Substitutions in a nanobody designed against a Leptospira tetraphosphatase

The target was the bis(5'-nucleosyl)-tetraphosphatase (symmetrical) from Leptospira.

Target sequence: MSEDDWIEFFSKEVPKHITESRWQHCLRVANFAKRLSDLNHNQNQKKAYLAGILHDITKQKKTEFHLDLFGIKNLLDQVKTMPKEAYHAWSAPIYIEIEFGYQDASVFQAIRSHTMGGKNMGLLEKILYASDFLGSEYAGRQELFPFWVEKVEKDLNFGVNLKASQTINNLIESKRPISETTLETYHNSLPKNTE

Starting nanobody, numbered sequentially rather than by an antibody scheme: QVQLQESGGGLVQAGGSLRLSCAASRSTSDAYSMNWYRQPPGMQRELVATIAGRVNINYADSVKGRFTISRDRARNTVYLQMNSLKPEDTGVYYCNADFRDYLTGGRDNYWGQGTQVTVSS

Predicted structure:
Amino acid sequence: MSEDDWIEFFSKEVPKHITESRWQHCLRVANFAKRLSDLNHNQNQKKAYLAGILHDITKQKKTEFHLDLFGIKNLLDQVKTMPKEAYHAWSAPIYIEIEFGYQDASVFQAIRSHTMGGKNMGLLEKILYASDFLGSEYAGRQELFPFWVEKVEKDLNFGVNLKASQTINNLIESKRPISETTLETYHNSLPKNTE
Amino acid sequence: QVQLQESGGGLVQAGGSLRLSCAASRSTSDAYSMNWYRQPPGMQRELVATIAGRVNINYADSVKGRFTISRDRARNTVYLQMNSLKPEDTGVYYCNADFRDYLTGGRDNYWGQGTQVTVSS
Repeated sequence: MSEDDWIEFFSKEVPKHITESRWQHCLRVANFAKRLSDLNHNQNQKKAYLAGILHDITKQKKTEFHLDLFGIKNLLDQVKTMPKEAYHAWSAPIYIEIEFGYQDASVFQAIRSHTMGGKNMGLLEKILYASDFLGSEYAGRQELFPFWVEKVEKDLNFGVNLKASQTINNLIESKRPISETTLETYHNSLPKNTE
Repeated sequence: QVQLQESGGGLVQAGGSLRLSCAASRSTSDAYSMNWYRQPPGMQRELVATIAGRVNINYADSVKGRFTISRDRARNTVYLQMNSLKPEDTGVYYCNADFRDYLTGGRDNYWGQGTQVTVSS
């Protein structure tokens, strides 16, 4: 199947697994990811779009669904310290592969990184990470949203830092733990010196 | 660990049909792909058909439109329906289960013993 065939298939399939509101979020993320891919000279805008429509396919599943998939792939040790809110980032690639047979390492790696980021994210990972924030209802309601979109379109690392900092601020306000991965994502996306 | 057993091979005249079966000793739903290979006389083993998940199916160009791979997950069995057979389709047909480590991509392949298909002209 071509990437266009997969886009057509998953555009019909993903809505069966999530609410309409969640599907609209996936579409916004996919459209931002496609545009950011174009602006950053990513040669595969279709993989960026696929990552967007796929990233939340398991988001609304119960905990046992995720743990069963992790068991099948012998991943329980790798995910045991992960917050439950990040489970879908790791279970979605497993589900997509086992259930449908879609198999793309770069798309899967982007999906795995989209919640907490990573120390050394590649281009597609950064695109999905930033696009997930821009596609959120929270971001769209902010007065600064048009400014954020403009800045991210000119500087992808601004988008990565924006999501990481907003995530950190939210965790501080709710008095919840901040993962080392999220802190590394923030640090590695700070503006570079202009000297 | 999985054991694979092929069946359904035999002698058939050109234009005929055969259905190969591959029975697995356990579920292979966790496999990266289930595959059919063939080894023509005096030649290297070649990929014929692959199935991954529910919808991802691929064929070698030489068999496209004539062969159909399918899976019965309840019976842990993969099939190869071979229609419009040609003498060039003669060979030993092998079932293969391809497992890959999710994190590393490391491969672990399991093979059946093979079943002979002979197509007479």

All structures and effects described here are computed predictions, and none has been checked by experiment.

The first variant combined S29D in CDR1 with G53T in CDR2 and ranked far worse than the starting design. Binder S29 had only grazed target I98, while G53 lay lightly against the target stretch from E97 to G101. The variant could not be placed reliably on the target. A branched threonine may not fit where glycine sat so close to the surface, although the two substitutions were not separated.

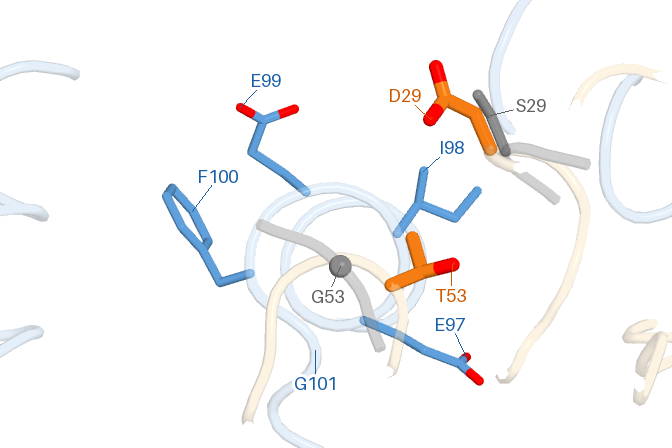
G53T and S29D laid onto the earlier design's pose beside target E97 to G101, with old side chains in gray, new ones in orange and target residues in blue. Here and below, any dashes link polar atoms that lie close in one sampled model; the text counts only contacts that most of the models share.

L103V, in CDR3, had a negative predicted effect. The leucine had packed against target L75, Q78 and W90, whereas valine only brushed L75 and W90. Binder Y102 gained a contact with target F108, but the shorter valine probably lacked the reach to cover this largely hydrophobic patch.

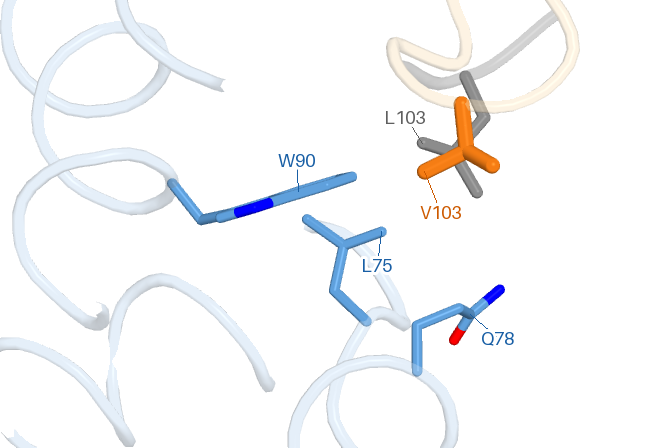
L103V with target L75, Q78 and W90.

With N56Q in CDR2, the nanobody was expected to be a much weaker binder. The asparagine had rested against target W6 and G101 and hydrogen-bonded to the G101 backbone. With glutamine, no dependable binding pose was found. Both residues carry an amide, so the result suggested that side-chain length mattered, with one extra methylene perhaps pushing the amide past its partner.

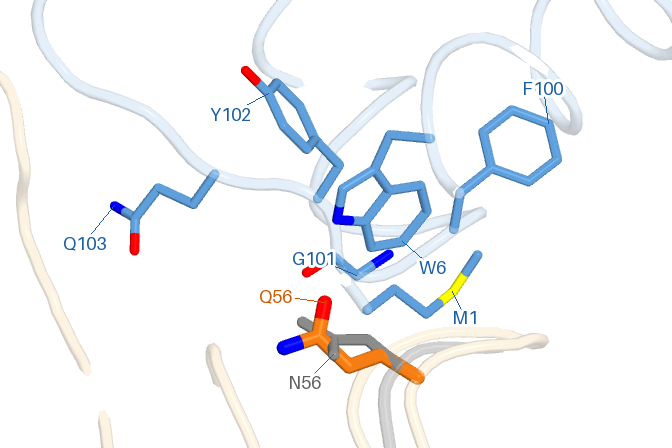
N56Q with target M1, W6 and F100 to Q103.

Pairing S29G in CDR1 with R100Q in CDR3 gave a variant that ranked worse. Glycine grazed target I98 as serine had. Binder R100 had made marginal contact with target K73, and glutamine was similarly peripheral to K73 and E97. These small differences did not explain the decline.

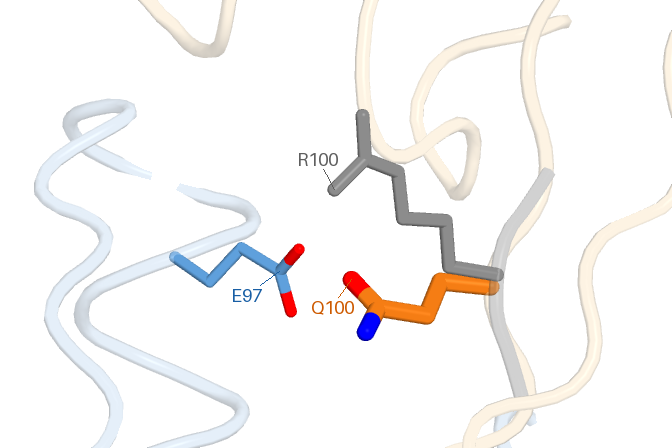
R100Q with target E97.

The predicted effect of D30K with Y32H, both in CDR1, was negative. Binder D30 had hydrogen-bonded through its backbone to target K73; lysine instead packed against target I72 and bonded to its backbone. Binder Y32 had lain against target E97 and Q103, bonding to Q103 through both backbone and side chain. Histidine still touched Q103 but bonded to E97 instead. Either the loss of the original bonds or a positive charge placed near K73 could have been responsible.

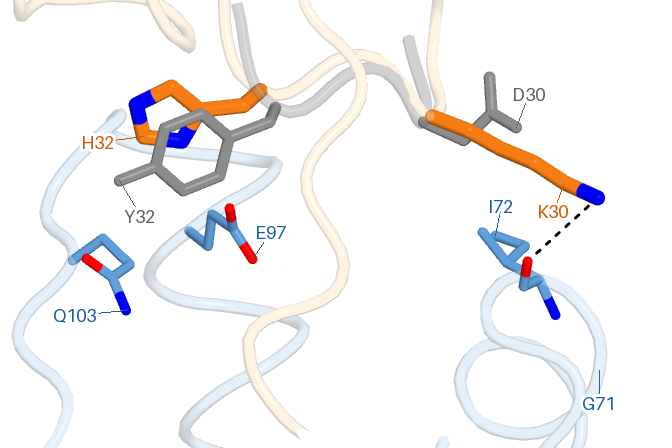
Y32H and D30K with target G71, I72, E97 and Q103.

V55Y, in CDR2, ranked worse than the running best, which was still the starting design. Valine had nestled among the target aromatics W6, F9 and F100. Tyrosine retained F9 and F100 and added a backbone-to-backbone hydrogen bond with F100, but lost W6. Elsewhere, binder R54 gained packing against target E99, and binder Y32 lost a hydrogen bond to target Q103. The aromatic cluster appeared to accommodate a compact aliphatic group better than another ring.

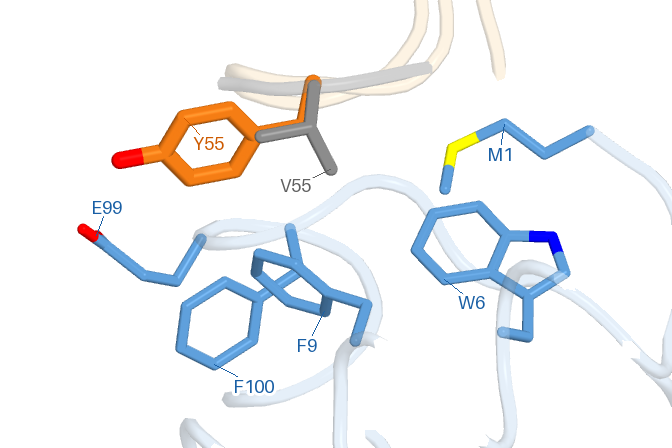
V55Y with target M1, W6, F9, E99 and F100.

A variant carrying A52Y and G53V in CDR2 was expected to be a far weaker binder. Binder A52 had skimmed target F100, G101 and Q103, next to the stretch approached by G53. Once both were enlarged, no convincing complex was obtained. Their light contacts may have reflected a close approach with little spare room, rather than a gap to be filled.

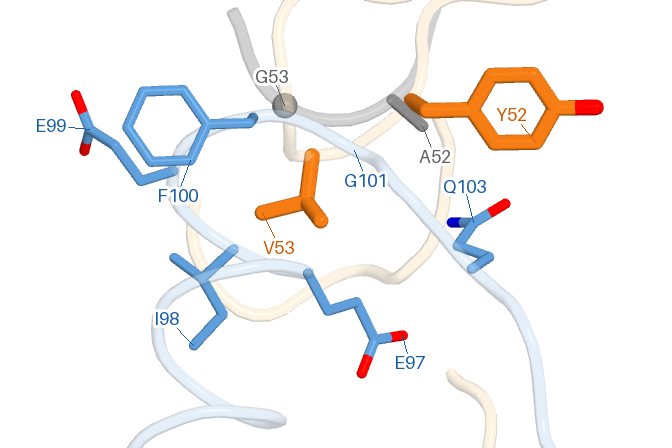
G53V and A52Y laid onto the earlier design's pose, with target E97 to G101 and Q103.

G106A, in CDR3, ranked better and became the running best. Neither glycine nor alanine made persistent contact with the target, so the interface offered no explanation. Alanine restricts the backbone more than glycine does and may have steadied the loop.

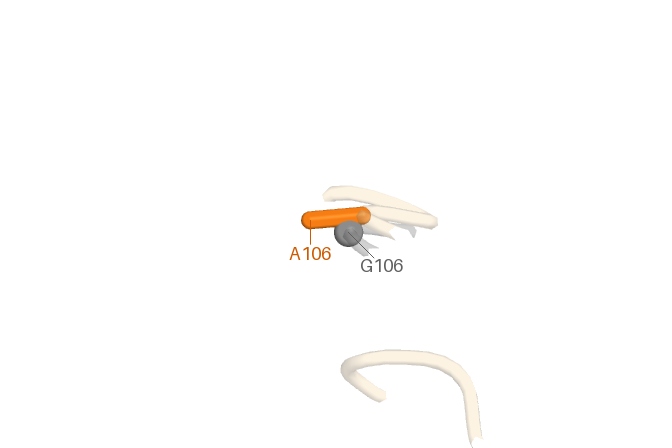
G106A, with no target residue near enough to be drawn.

Adding R100V and T104S in CDR3 had a positive predicted effect, and both were carried forward with G106A. Binder R100 had no lasting target contact in the preceding design, whereas valine packed against target Q103. Binder position 104 stayed clear of the target with either residue. Binder Y32 exchanged its hydrogen bonds to target Q103 for packing against target G101 and a bond to its backbone, and binder Y102 now bonded to target R112 through its backbone instead of its side chain. The new valine contact was a plausible source of the gain, but its contribution was not separated from that of T104S.

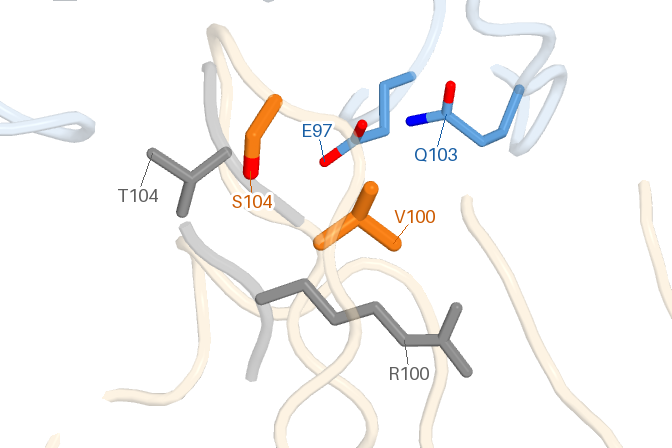
R100V and T104S with target E97 and Q103.

R54Y, in CDR2, ranked far below the new running best. The arginine had held target E99 through a salt bridge and a backbone-to-backbone hydrogen bond, and in the starting design it had also paired with target E13. The tyrosine variant had no well-defined pose. A neutral ring cannot form a salt bridge, which suggested that this acidic part of the target called for a long, positively charged side chain.

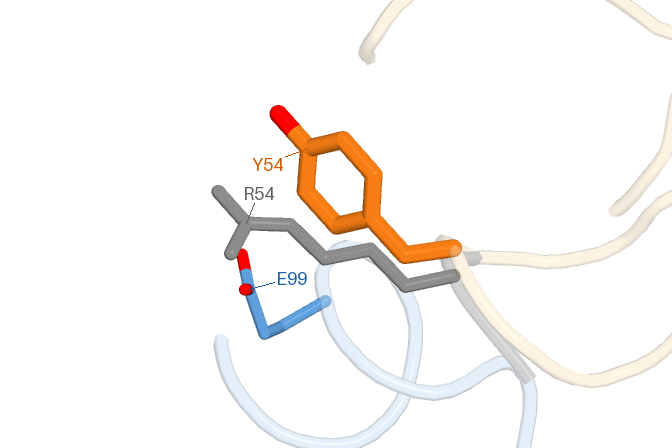
R54Y laid onto the earlier design's pose, with target E99.

The predicted effect of Y102R, in CDR3, was strongly negative. Binder Y102 had packed against target L75, W90, I94 and R112, with a side-chain hydrogen bond to the W90 backbone and a backbone hydrogen bond to R112. With arginine, the nanobody was not docked with any certainty. The substitution removed a ring from a mostly hydrophobic site and introduced a positive charge near target R112, both of which were probably unfavorable.

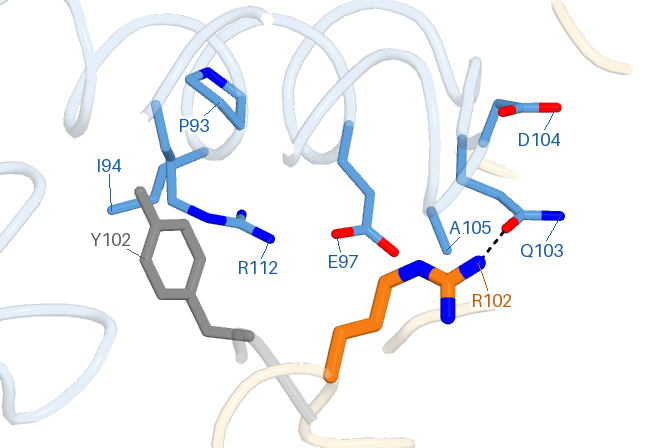
Y102R with target P93, I94, E97, Q103, D104, A105 and R112.

Y102M, at the same position, also ranked far worse. Methionine packed against target K73, P93, I94 and F108, but lacked the tyrosine's contacts with L75, W90 and R112, including the hydrogen bonds. Binder V100 also lost its packing against target Q103. Hydrophobicity alone therefore seemed insufficient. Together, the arginine and methionine variants pointed to a need for the tyrosine's ring, its hydroxyl, or both.

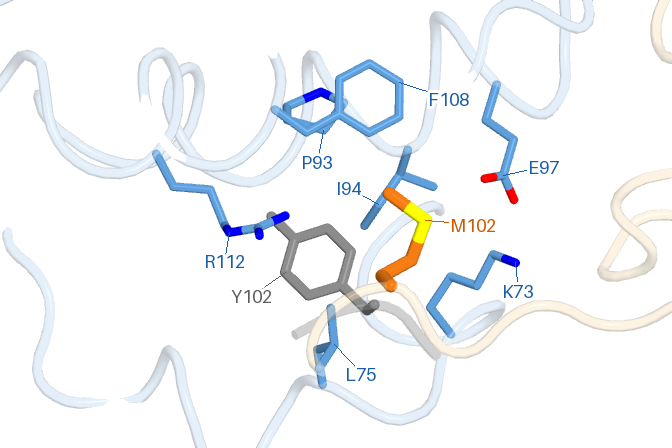
Y102M with target K73, L75, P93, I94, E97, F108 and R112.

With D108Y in CDR3, the nanobody was expected to be a stronger binder, and this variant became the running best. Neither residue engaged the target consistently, so direct contacts did not account for the gain. An indirect effect on loop conformation or overall charge was possible.

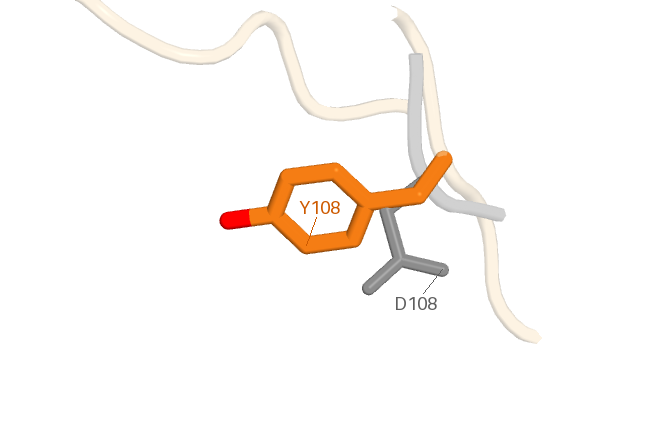
D108Y, with no target residue within drawing range.

D30H, in CDR1, had a large negative predicted effect. Histidine preserved the aspartate's backbone hydrogen bond to target K73 and added packing against target I72, so no lost contact explained the result. A small acidic residue may have suited the neighborhood of the K73 positive charge, although no salt bridge was seen. That reading also fitted the earlier variant containing D30K.

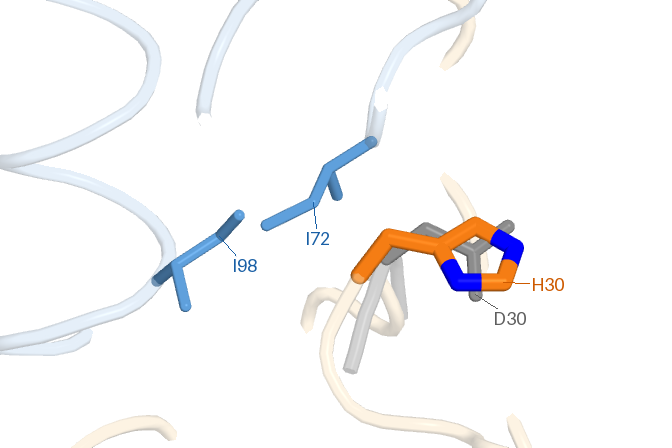
D30H with target I72 and I98.

L103F and R107N, introduced together in CDR3, ranked much worse. In the running best, binder L103 packed against target W90, and binder R107 only skirted target Q103. No trustworthy pose emerged for the variant. Taken with L103V, this was consistent with a site suited to leucine's size and shape, but the loss of the arginine could also have contributed.

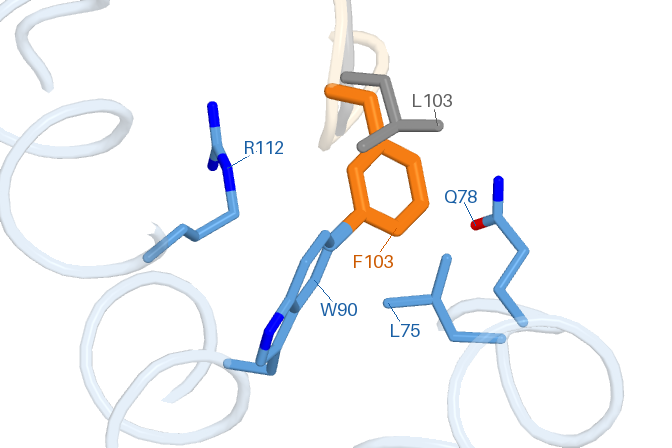
L103F with target L75, Q78, W90 and R112.

The combination of D30Y in CDR1 and V100R in CDR3 was expected to be a considerably weaker binder. Tyrosine packed against target I72 and I98 but lost the backbone hydrogen bond to K73. The restored arginine gave up the valine's packing against target Q103 and only grazed K73. Binder Y32 regained its backbone bond to target Q103 but lost its packing against G101, binder L103 regained target L75, and binder Y102 lost its backbone bond to target R112. The result agreed with preferences for aspartate and valine at these positions without showing which mattered more.

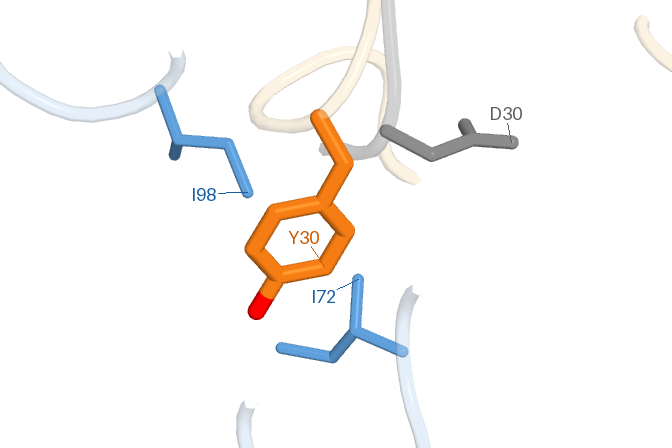
D30Y with target I72 and I98.

For G53V with V55W in CDR2, the predicted effect was strongly negative. Binder G53 had lain close to target I98 to G101, and V55 had sat among target W6, F9 and F100. The bulkier pair left the binding pose unresolved. Crowding was a likely cause, since every variant that enlarged either position had ranked worse, although G53 was never changed alone.

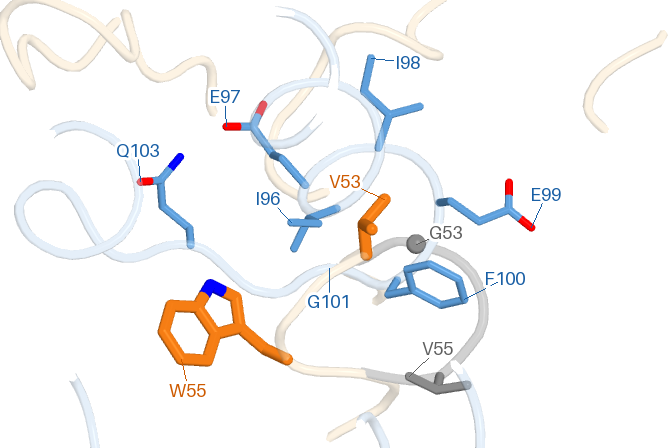
V55W and G53V laid onto the earlier design's pose, with target I96 to G101 and Q103.

The best design overall carried R100V, T104S, G106A and D108Y, all in CDR3. It ranked far better than the starting design, and its interface was predicted with confidence.

Final sequence: QVQLQESGGGLVQAGGSLRLSCAASRSTSDAYSMNWYRQPPGMQRELVATIAGRVNINYADSVKGRFTISRDRARNTVYLQMNSLKPEDTGVYYCNADFVDYLSGARYNYWGQGTQVTVSS

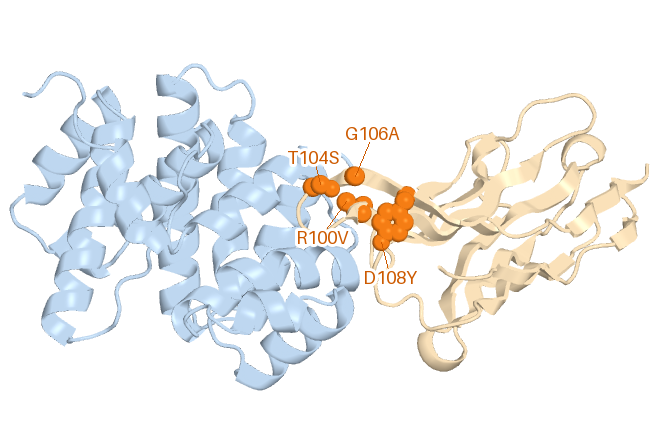
The final complex, with the target in pale blue, the binder in pale orange and side chains that differ from the start as orange spheres.

Overall, the predictions favored a close-fitting CDR2, with a positively charged R54 paired with target E13 and E99, a compact hydrophobic V55 among target W6, F9 and F100, and the short amide of N56 bonded to the target G101 backbone. In CDR3, they favored the ring and hydroxyl of binder Y102 at the site formed by target L75, W90, I94 and R112, with leucine at binder position 103 against W90. In CDR1, the preferred residues were a small acidic D30 near target K73 and an aromatic Y32 against target E97, G101 and Q103.

The predicted gains came from the CDR3 positions around Y102 and L103, where the best design placed valine at 100 against target Q103 and had serine, alanine and tyrosine at 104, 106 and 108 without steady target contact. The predictions argued against replacing binder D30, R54 or Y102, lengthening N56, shortening L103, or enlarging V55 and, less certainly, A52 and G53.